The target was a bacterial UPF0033 domain-containing protein.

Target sequence: MTTPQMDITGDVCPMTFVKVKMGLQRVPPLGTLTVRLKEEALKNVISSLKTEGHRVTNVSREEGNFLLEVTKAG

Starting antibody Fv, numbered sequentially along each chain: VH: QVQLQQSGPRLVRPSQTLSLTCAISGDSISDSLDYWSWIRQSPSRGLEWLGRTLYIFGDVNKYAVSVESRITVNPDTSRNQFTLQLNSVTPEDTALYYCARTRLKSTGGDFFDYWGQGTLVTVSS VL: QSALTQPASVSGSPGQSITISCTGTSSDVGRLNYVHWYQQHPDKAPKVLLYEVSKRPSGVSSRFSGSKSGNTASLTISGLQAEDQADYHCQSLDKNNNIVFGGGTKLTVL

Computed backbone of the complex, before any changes:
């Protein structure tokens, strides 16, 4: 089982993307953040990250959940 | 049910861009949670994954390190297809090229369940 | 080294069982739980044979079975038949979630 830097599977919108944005504040420019989340959060979180200028570099499935890899804007 | 139909030129000169298209029927690139990959096969390197795209509010792409400086994989949601562009080709890029699907939402994950028929691309003067 | 290693060729006679190995390098590949196998007949695209070590898609004979121990996955073909003569490829992920294939194994049915 992969250990993500952040697990938001216990959260619902809008707290999901709020937590990811807060987590990114501690990440240096061009640094990475890995997030475990439920499918229903996937579209909203990805949309929010892209709107803020961050890059989503991978989406993978993990036992009913998803692992998201994010690269912070430079 | 799902069919992947490849098209594109079979001869490309060195230093030019190799461009291939994979048209999808029986599935939707914009509405499915699937990865769409390009894979090539040569006698010297066997099967080699090149890159993939997932369309979810724009594309989410990942490329093999060996080609990441030269490759682009683009989804075309309006035509339900995706493309490969490989820049600055050399004779070492001569290979049989396949497109393939991975279902992200189904159990079983990362295997390629549908493949195109293959396109032999020769890079030669 | 992140490649998957397969024997270049194996052979067997009709009715026999044969095993094709797929060995990952050290800890990078050995921790992966997702090894897949593809059968490829001449001039054809690969076709998934097994996924997630041992699961068979609909339409694949129970003569094909898979297992994994440590860094090595195995494909076993029992009751070997002439139409099993093909190339066999294993596939997994490396530590960076990049897709990697084995070098392929040519099975000859004598």
């Amino acid at each position: 089982m992969t250990t993500p830097q952040m697990d938001i599977t216990g959260d619902v919108c809008p707290m999901t993307f709020v937590k990811v944005k807060m987590g990114l504040q501690r990440v240096p420019p061009l640094g990475t953040l890995t997030v475990r989340l439920k499918e229903e959060a996937l579209k909203n979180v990805i949309s929010s990250l892209k709107t803020e200028g961050h890059r989503v570099t991978n989406v993978s499935r993990e036992e009913g959940n998803f692992l998201l890899e994010v690269t912070k804007a430079g | 049910q799902v069919q992947l139909q490849q098209s594109g030129p079979r001869l490309v000169r060195p230093s030019q861009t190799l461009s291939l298209t994979c048209a999808i029927s029986g599935d939707s690139i914009s509405d499915s949670l699937d990865y769409w990959s390009w894979i090539r096969q040569s006698p010297s390197r066997g099967l080699e994954w090149l890159g993939r795209t997932l369309y979810i509010f724009g594309d989410v792409n990942k490329y093999a390190v060996s080609v990441e400086s030269r490759i682009t994989v683009n989804p075309d949601t309006s035509r339900n297809q995706f493309t490969l562009q490989l820049n600055s080709v050399t004779p070492e890029d001569t290979a049989l090229y396949y497109c393939a699907r991975t279902r992200l939402k189904s159990t079983g994950g990362d295997f390629f369940d549908y493949w195109g028929q293959g396109t032999l691309v020769t890079v030669s003067s | 080294q992140s490649a998957l290693t397969q024997p270049a060729s194996v052979s067997g006679s009709p009715g026999q069982s044969i095993t094709i190995s797929c060995t990952g390098t050290s800890s990078d590949v050995g921790r992966l739980n997702y090894v897949h196998w593809y059968q490829q007949h001449p001039d054809k695209a690969p076709k998934v044979l097994l996924y997630e070590v041992s699961k068979r898609p609909s339409g694949v004979s129970s003569r094909f079975s898979g297992s994994k121990s440590g860094n090595t996955a195995s494909l076993t073909i029992s009751g070997l038949q002439a139409e099993d003569q093909a190339d066999y490829h294993c596939q997994s992920l490396d530590k960076n979630n990049n897709i990697v294939f084995g070098g392929g194994t040519k099975l000859t049915v004598l």

All structures and binding outcomes described here were computational predictions, and none was measured.

## Variant 1

The first variant combined heavy-chain Y35F, D59Q and L104F. Originally, Y35 hydrogen-bonded to the backbone of target V59, the D59 backbone bonded to target K50, and L104 rested on target F66. Predicted binding was weaker, so the starting antibody remained the working design. No reliable pose emerged, although phenylalanine's lack of the Y35 hydroxyl may have contributed.

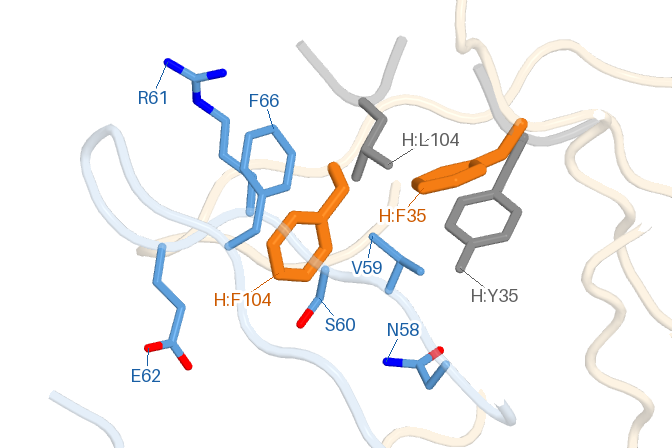
Heavy-chain L104F and Y35F overlaid on the earlier pose near target V59 and F66, with old side chains gray, new ones orange and target residues blue. Each close-up shows one of several predicted models, with close polar atoms joined by dashes; the text counts only contacts that most of the models share.

## Variant 2

Heavy-chain Y35D and D59E altered the partners of target V59 and K50, while I56T replaced a residue nestled against target L42, K43 and I46. The set was predicted to be strongly deleterious and was discarded. The new contacts were uncertain, but polar threonine may have suited that helix's aliphatic surface poorly.

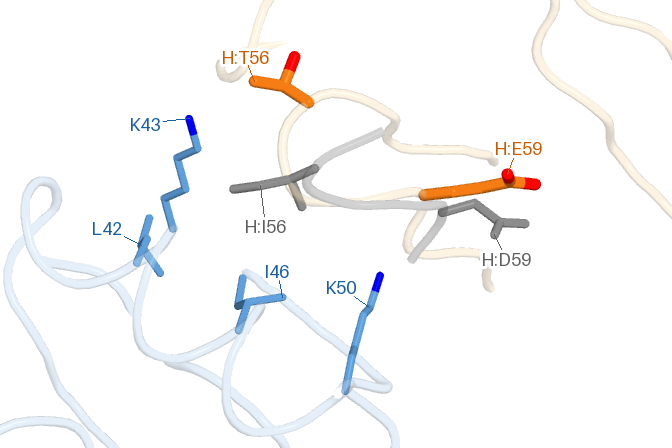
Heavy-chain I56T and D59E beside target L42, K43, I46 and K50.

## Variant 3

Heavy-chain R52D, N61S and L104I changed residues that respectively hydrogen-bonded to target N58, grazed target T57 and lay against target F66. The predicted effect was strongly negative, and the working design stood. The antibody could not be placed with confidence; a short, acidic residue at position 52 had plausibly forfeited the bond to target N58.

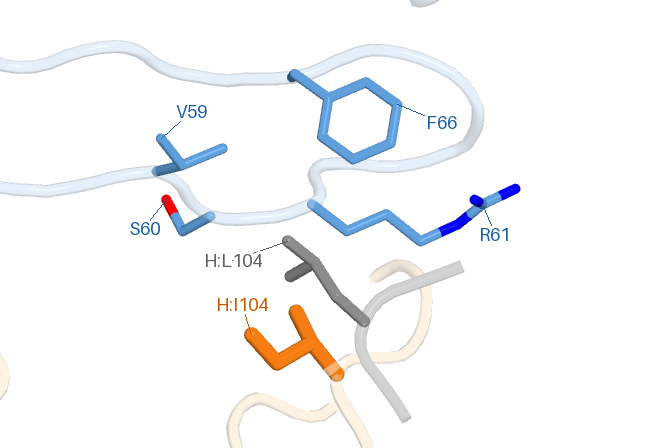
Heavy-chain L104I overlaid on the earlier pose near target V59, S60, R61 and F66.

## Variant 4

Next came heavy-chain R52K, G58Y and V60S. R52 had bonded to target N58, G58 had brushed target K50, and V60 had covered target V56 and N58. Predicted binding was much weaker, and none was kept. Without a dependable pose, lost valine packing and crowding by tyrosine remained only possible causes.

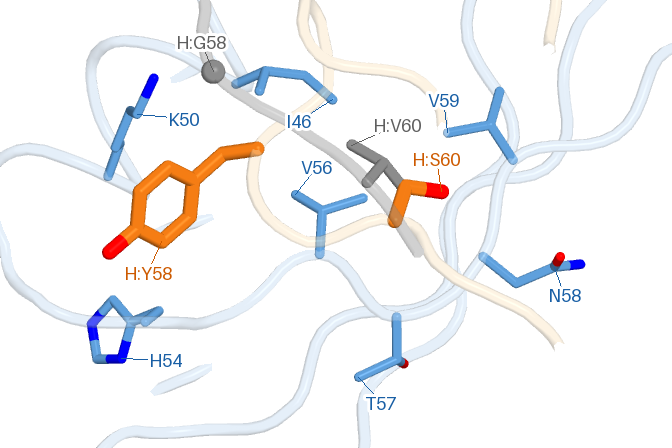
Heavy-chain V60S and G58Y near target K50, V56 and N58.

## Variant 5

Heavy-chain R52W and V60P again changed the partners of target N58 and V56, while L54F enlarged a residue touching target V59. Together they were predicted to diminish binding sharply and were dropped. No credible complex resulted, perhaps because added aromatic bulk and a rigid proline distorted CDR-H2.

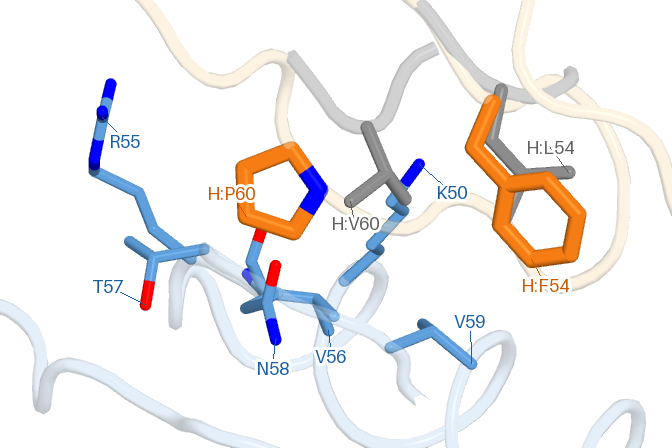
Heavy-chain V60P and L54F overlaid on the earlier pose near target V56, N58 and V59.

## Variant 6

This variant carried heavy-chain L33K, R52L and K105Q. L33 had contacted target E39, L42 and F66, and R52 had bonded to target N58. K105 had formed a salt bridge with target E39 and, through its backbone, a hydrogen bond to target R61. A large negative effect was predicted, leaving the working design unchanged. The pose was unresolved, but placing charge beside hydrophobic residues while removing polar partners elsewhere could have been costly.

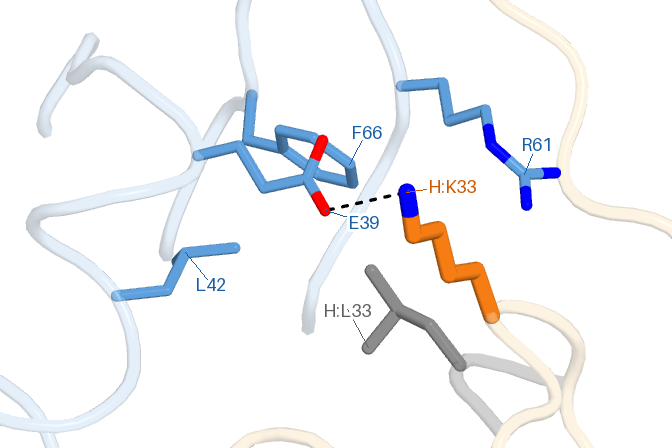
Heavy-chain L33K near target E39, L42, R61 and F66.

## Variant 7

Heavy-chain Y35F and K105R, at the contacts with target V59, E39 and R61, accompanied F57W. F57 had lain against target K43 and S47, its backbone bonding to target K50. Predicted binding fell steeply, and the variant was rejected. Its contacts could not be assigned, though the missing hydroxyl or a larger ring against the helix may have mattered.

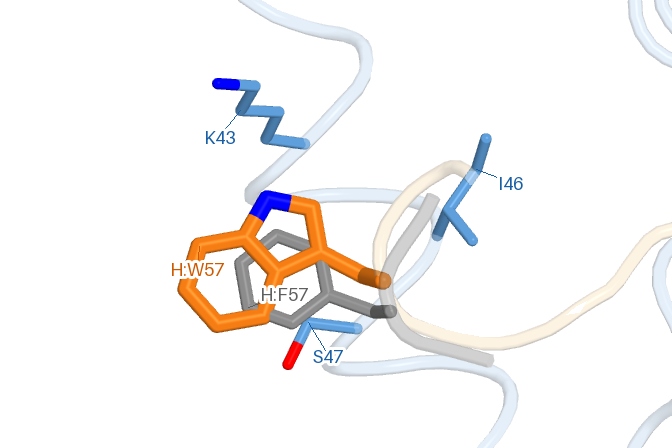
Heavy-chain F57W beside target K43, I46 and S47.

## Variant 8

Heavy-chain Y35W and F57A changed the residues facing target V59 and the target helix, and S106D replaced a serine that only skimmed target R61. The combination was predicted to boost binding and became the working design.

W35 preserved the bond to the target V59 backbone and also packed against that residue. Tryptophan, like tyrosine but unlike phenylalanine or aspartate, has a side-chain hydrogen-bond donor, which probably suited this strand. A57 contacted target I46 and S47 and kept the backbone bond to target K50, while D106 remained peripheral. The individual contributions could not be separated.

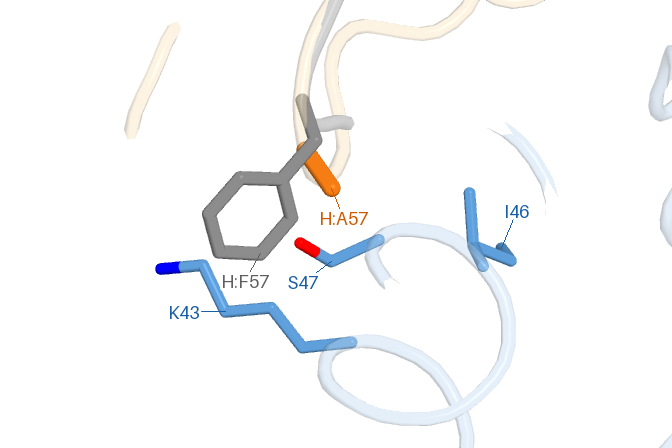
Heavy-chain F57A beside target K43, I46 and S47.

## Variant 9

Heavy-chain G58D and N61L replaced residues in marginal contact with target K50 and T57, respectively. The pair was predicted to be highly deleterious and was not retained. No trustworthy pose explained the loss, but both variants that removed G58 fared badly, suggesting that the loop may have needed glycine's flexibility.

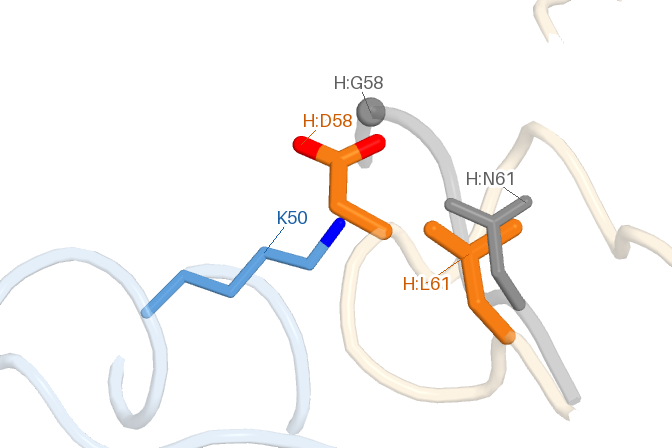
Heavy-chain G58D and N61L overlaid on the earlier pose near target K50.

## Variant 10

Heavy-chain L54I and L104M were combined with light-chain N97H. L54 had touched target V59, L104 had spanned target V59, S60, R61 and F66, and N97 had scarcely reached target E69. Predicted binding was stronger, and all three entered the working design.

Heavy-chain M104 kept leucine's contacts and added a backbone bond to target R61, while light-chain H97 hydrogen-bonded to target N58. In the heavy chain, I54 disengaged as I56 reached target V59, D59 formed a salt bridge with target K50, and D106 bonded to the target E63 backbone. These gains apparently outweighed the loss of heavy-chain A57's contacts with target I46 and K50, and of K105's bridge to target E39.

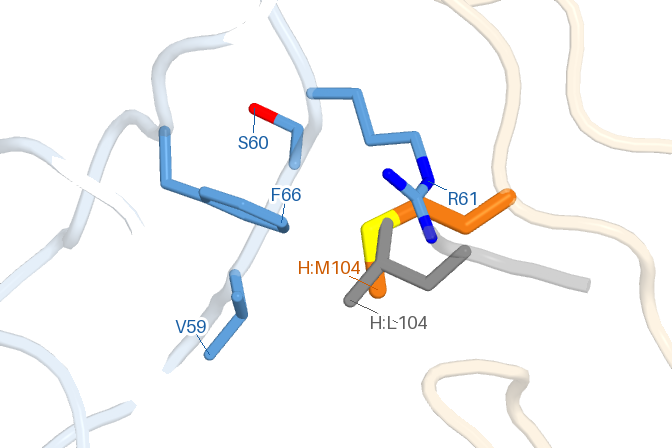
Heavy-chain L104M against target V59, S60, R61 and F66.

## Variant 11

Heavy-chain I56P, D106S and T107V followed. I56 had sat among target L42, K43, I46 and V59, D106 had engaged target E63, and T107 had grazed target R61. Much weaker predicted binding ruled the variant out. Its geometry was uncertain, but proline may have disrupted CDR-H2 packing, and serine may have lost the bond to target E63.

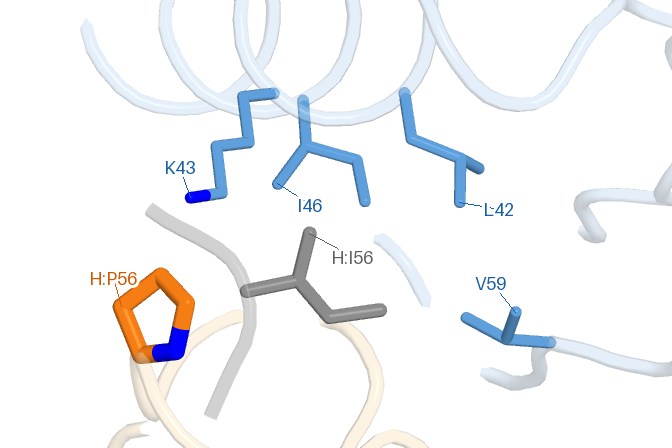
Heavy-chain I56P overlaid on the earlier pose near target L42, K43, I46 and V59.

## Variant 12

Heavy-chain K105T changed a residue that by now only brushed target R61, and G108R replaced one with no persistent target contact. The predicted effect was positive, and both were carried forward.

T105 stayed marginal, whereas R108 made a backbone-to-backbone hydrogen bond with target R61 and lay along target E62 and L67. Heavy-chain D106 gained a salt bridge to target R61 and a backbone-to-backbone bond with target E63. Elsewhere in the heavy chain, A57 regained its bond to target K50, D59 lost its salt bridge, and M104 left target F66. Closer pairing of CDR-H3 with the target strand and adjoining loop probably explained the gain.

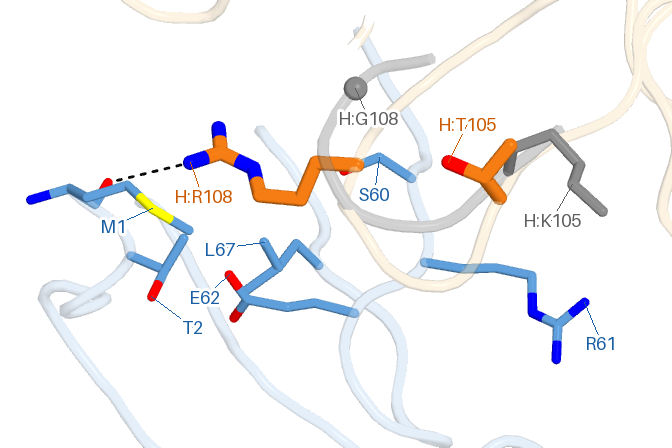
Heavy-chain G108R and K105T near target R61, E62 and L67.

## Variant 13

Heavy-chain M104L, D106S and R108G restored the starting residues at positions that together contacted target V59 through G64 and L67. The reversion was predicted to diminish binding greatly and was set aside. L104 exchanged target R61 for F66, S106 made only a backbone bond to target R61, and G108 disengaged. This supported the joint importance of these CDR-H3 positions without ranking them.

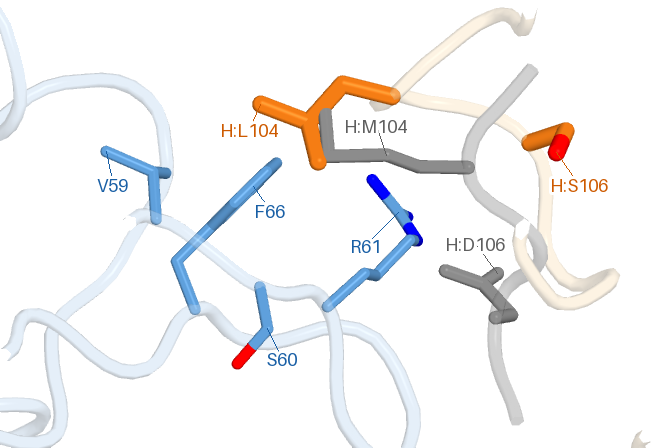
Heavy-chain M104L and D106S near target V59, S60, R61 and F66, with the earlier binder overlaid on the new pose.

## Variant 14

Heavy-chain I56V shortened the residue contacting target L42, K43, I46 and V59, while light-chain Y34N changed one without a stable target contact. The pair was predicted to be roughly neutral, and the working design was kept. V56 held the helix but lost target V59. Heavy-chain A57 reached target I46 and R108 formed a salt bridge with target E62, possibly compensating.

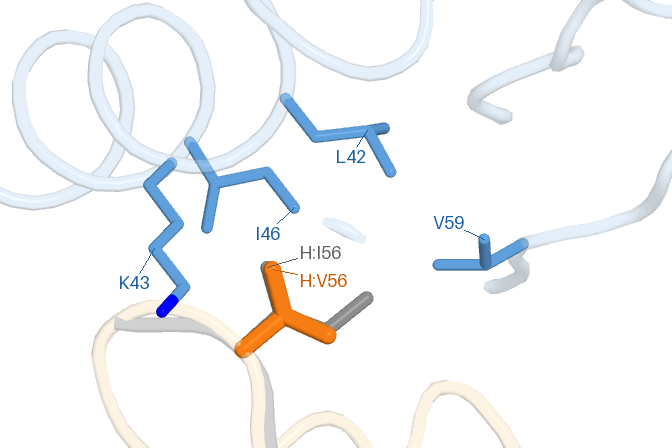
Heavy-chain I56V near target L42, K43, I46 and V59.

## Variant 15

Heavy-chain A57H and R108Y accompanied light-chain H97V. A57 had contacted target K43, S47 and K50, R108 had engaged target R61, E62 and L67, and H97 had lightly touched target N58 and S60. Predicted binding was far weaker, and the substitutions were not adopted.

H57 retained only target S47, Y108 merely grazed target T2, and V97 stayed marginal at target N58. Heavy-chain D106 also lost its salt bridge to target R61. The two rings may therefore have loosened both the helix and strand contacts.

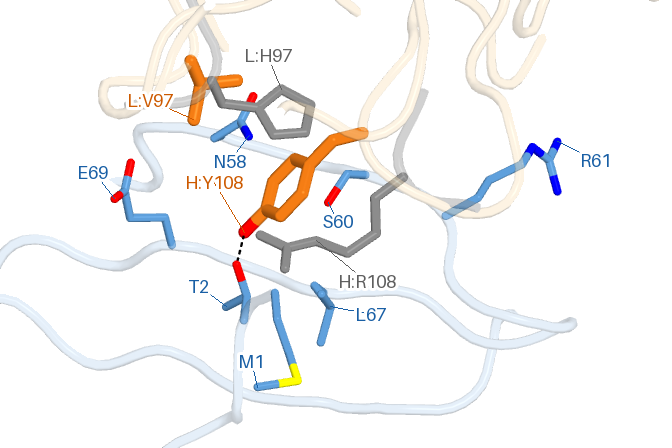
Heavy-chain R108Y and light-chain H97V near target T2, N58, R61 and L67.

## The resulting design

Variant 12 was the best overall, with far stronger predicted binding than the starting antibody and a confidently modelled interface. It carried heavy-chain Y35W, L54I, F57A, L104M, K105T, S106D and G108R, together with light-chain N97H.

Final sequence: VH: QVQLQQSGPRLVRPSQTLSLTCAISGDSISDSLDWWSWIRQSPSRGLEWLGRTIYIAGDVNKYAVSVESRITVNPDTSRNQFTLQLNSVTPEDTALYYCARTRMTDTRGDFFDYWGQGTLVTVSS VL: QSALTQPASVSGSPGQSITISCTGTSSDVGRLNYVHWYQQHPDKAPKVLLYEVSKRPSGVSSRFSGSKSGNTASLTISGLQAEDQADYHCQSLDKNHNIVFGGGTKLTVL

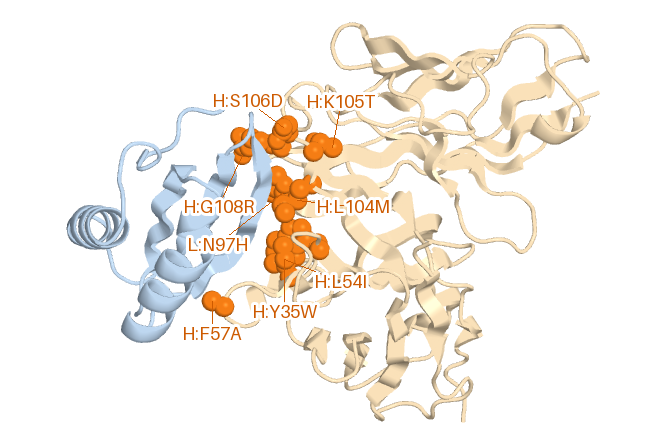
The final complex, with the target pale blue, the antibody pale orange and side chains that differ from the start as orange spheres.

The predictions favored a binder that followed the target strand and loop from V56 to G64, combining backbone hydrogen bonds with packing. In the heavy chain, this meant an aromatic hydrogen-bond donor at 35 for target V59, a flexible hydrophobic residue at 104, an acid at 106 for target R61, and arginine at 108 along target E62 and L67. Against the target helix, they favored a branched aliphatic residue at heavy-chain 56, with alanine sufficient at 57.

They also favored retaining heavy-chain R52 to bond with target N58, nonpolar L33 and V60 for packing, and glycine at 58. Disfavored heavy-chain changes included removing the donor at 35, placing threonine or proline at 56 or tryptophan or histidine at 57, and replacing D106 or R108. Because every variant combined substitutions, each positional preference remained an inference.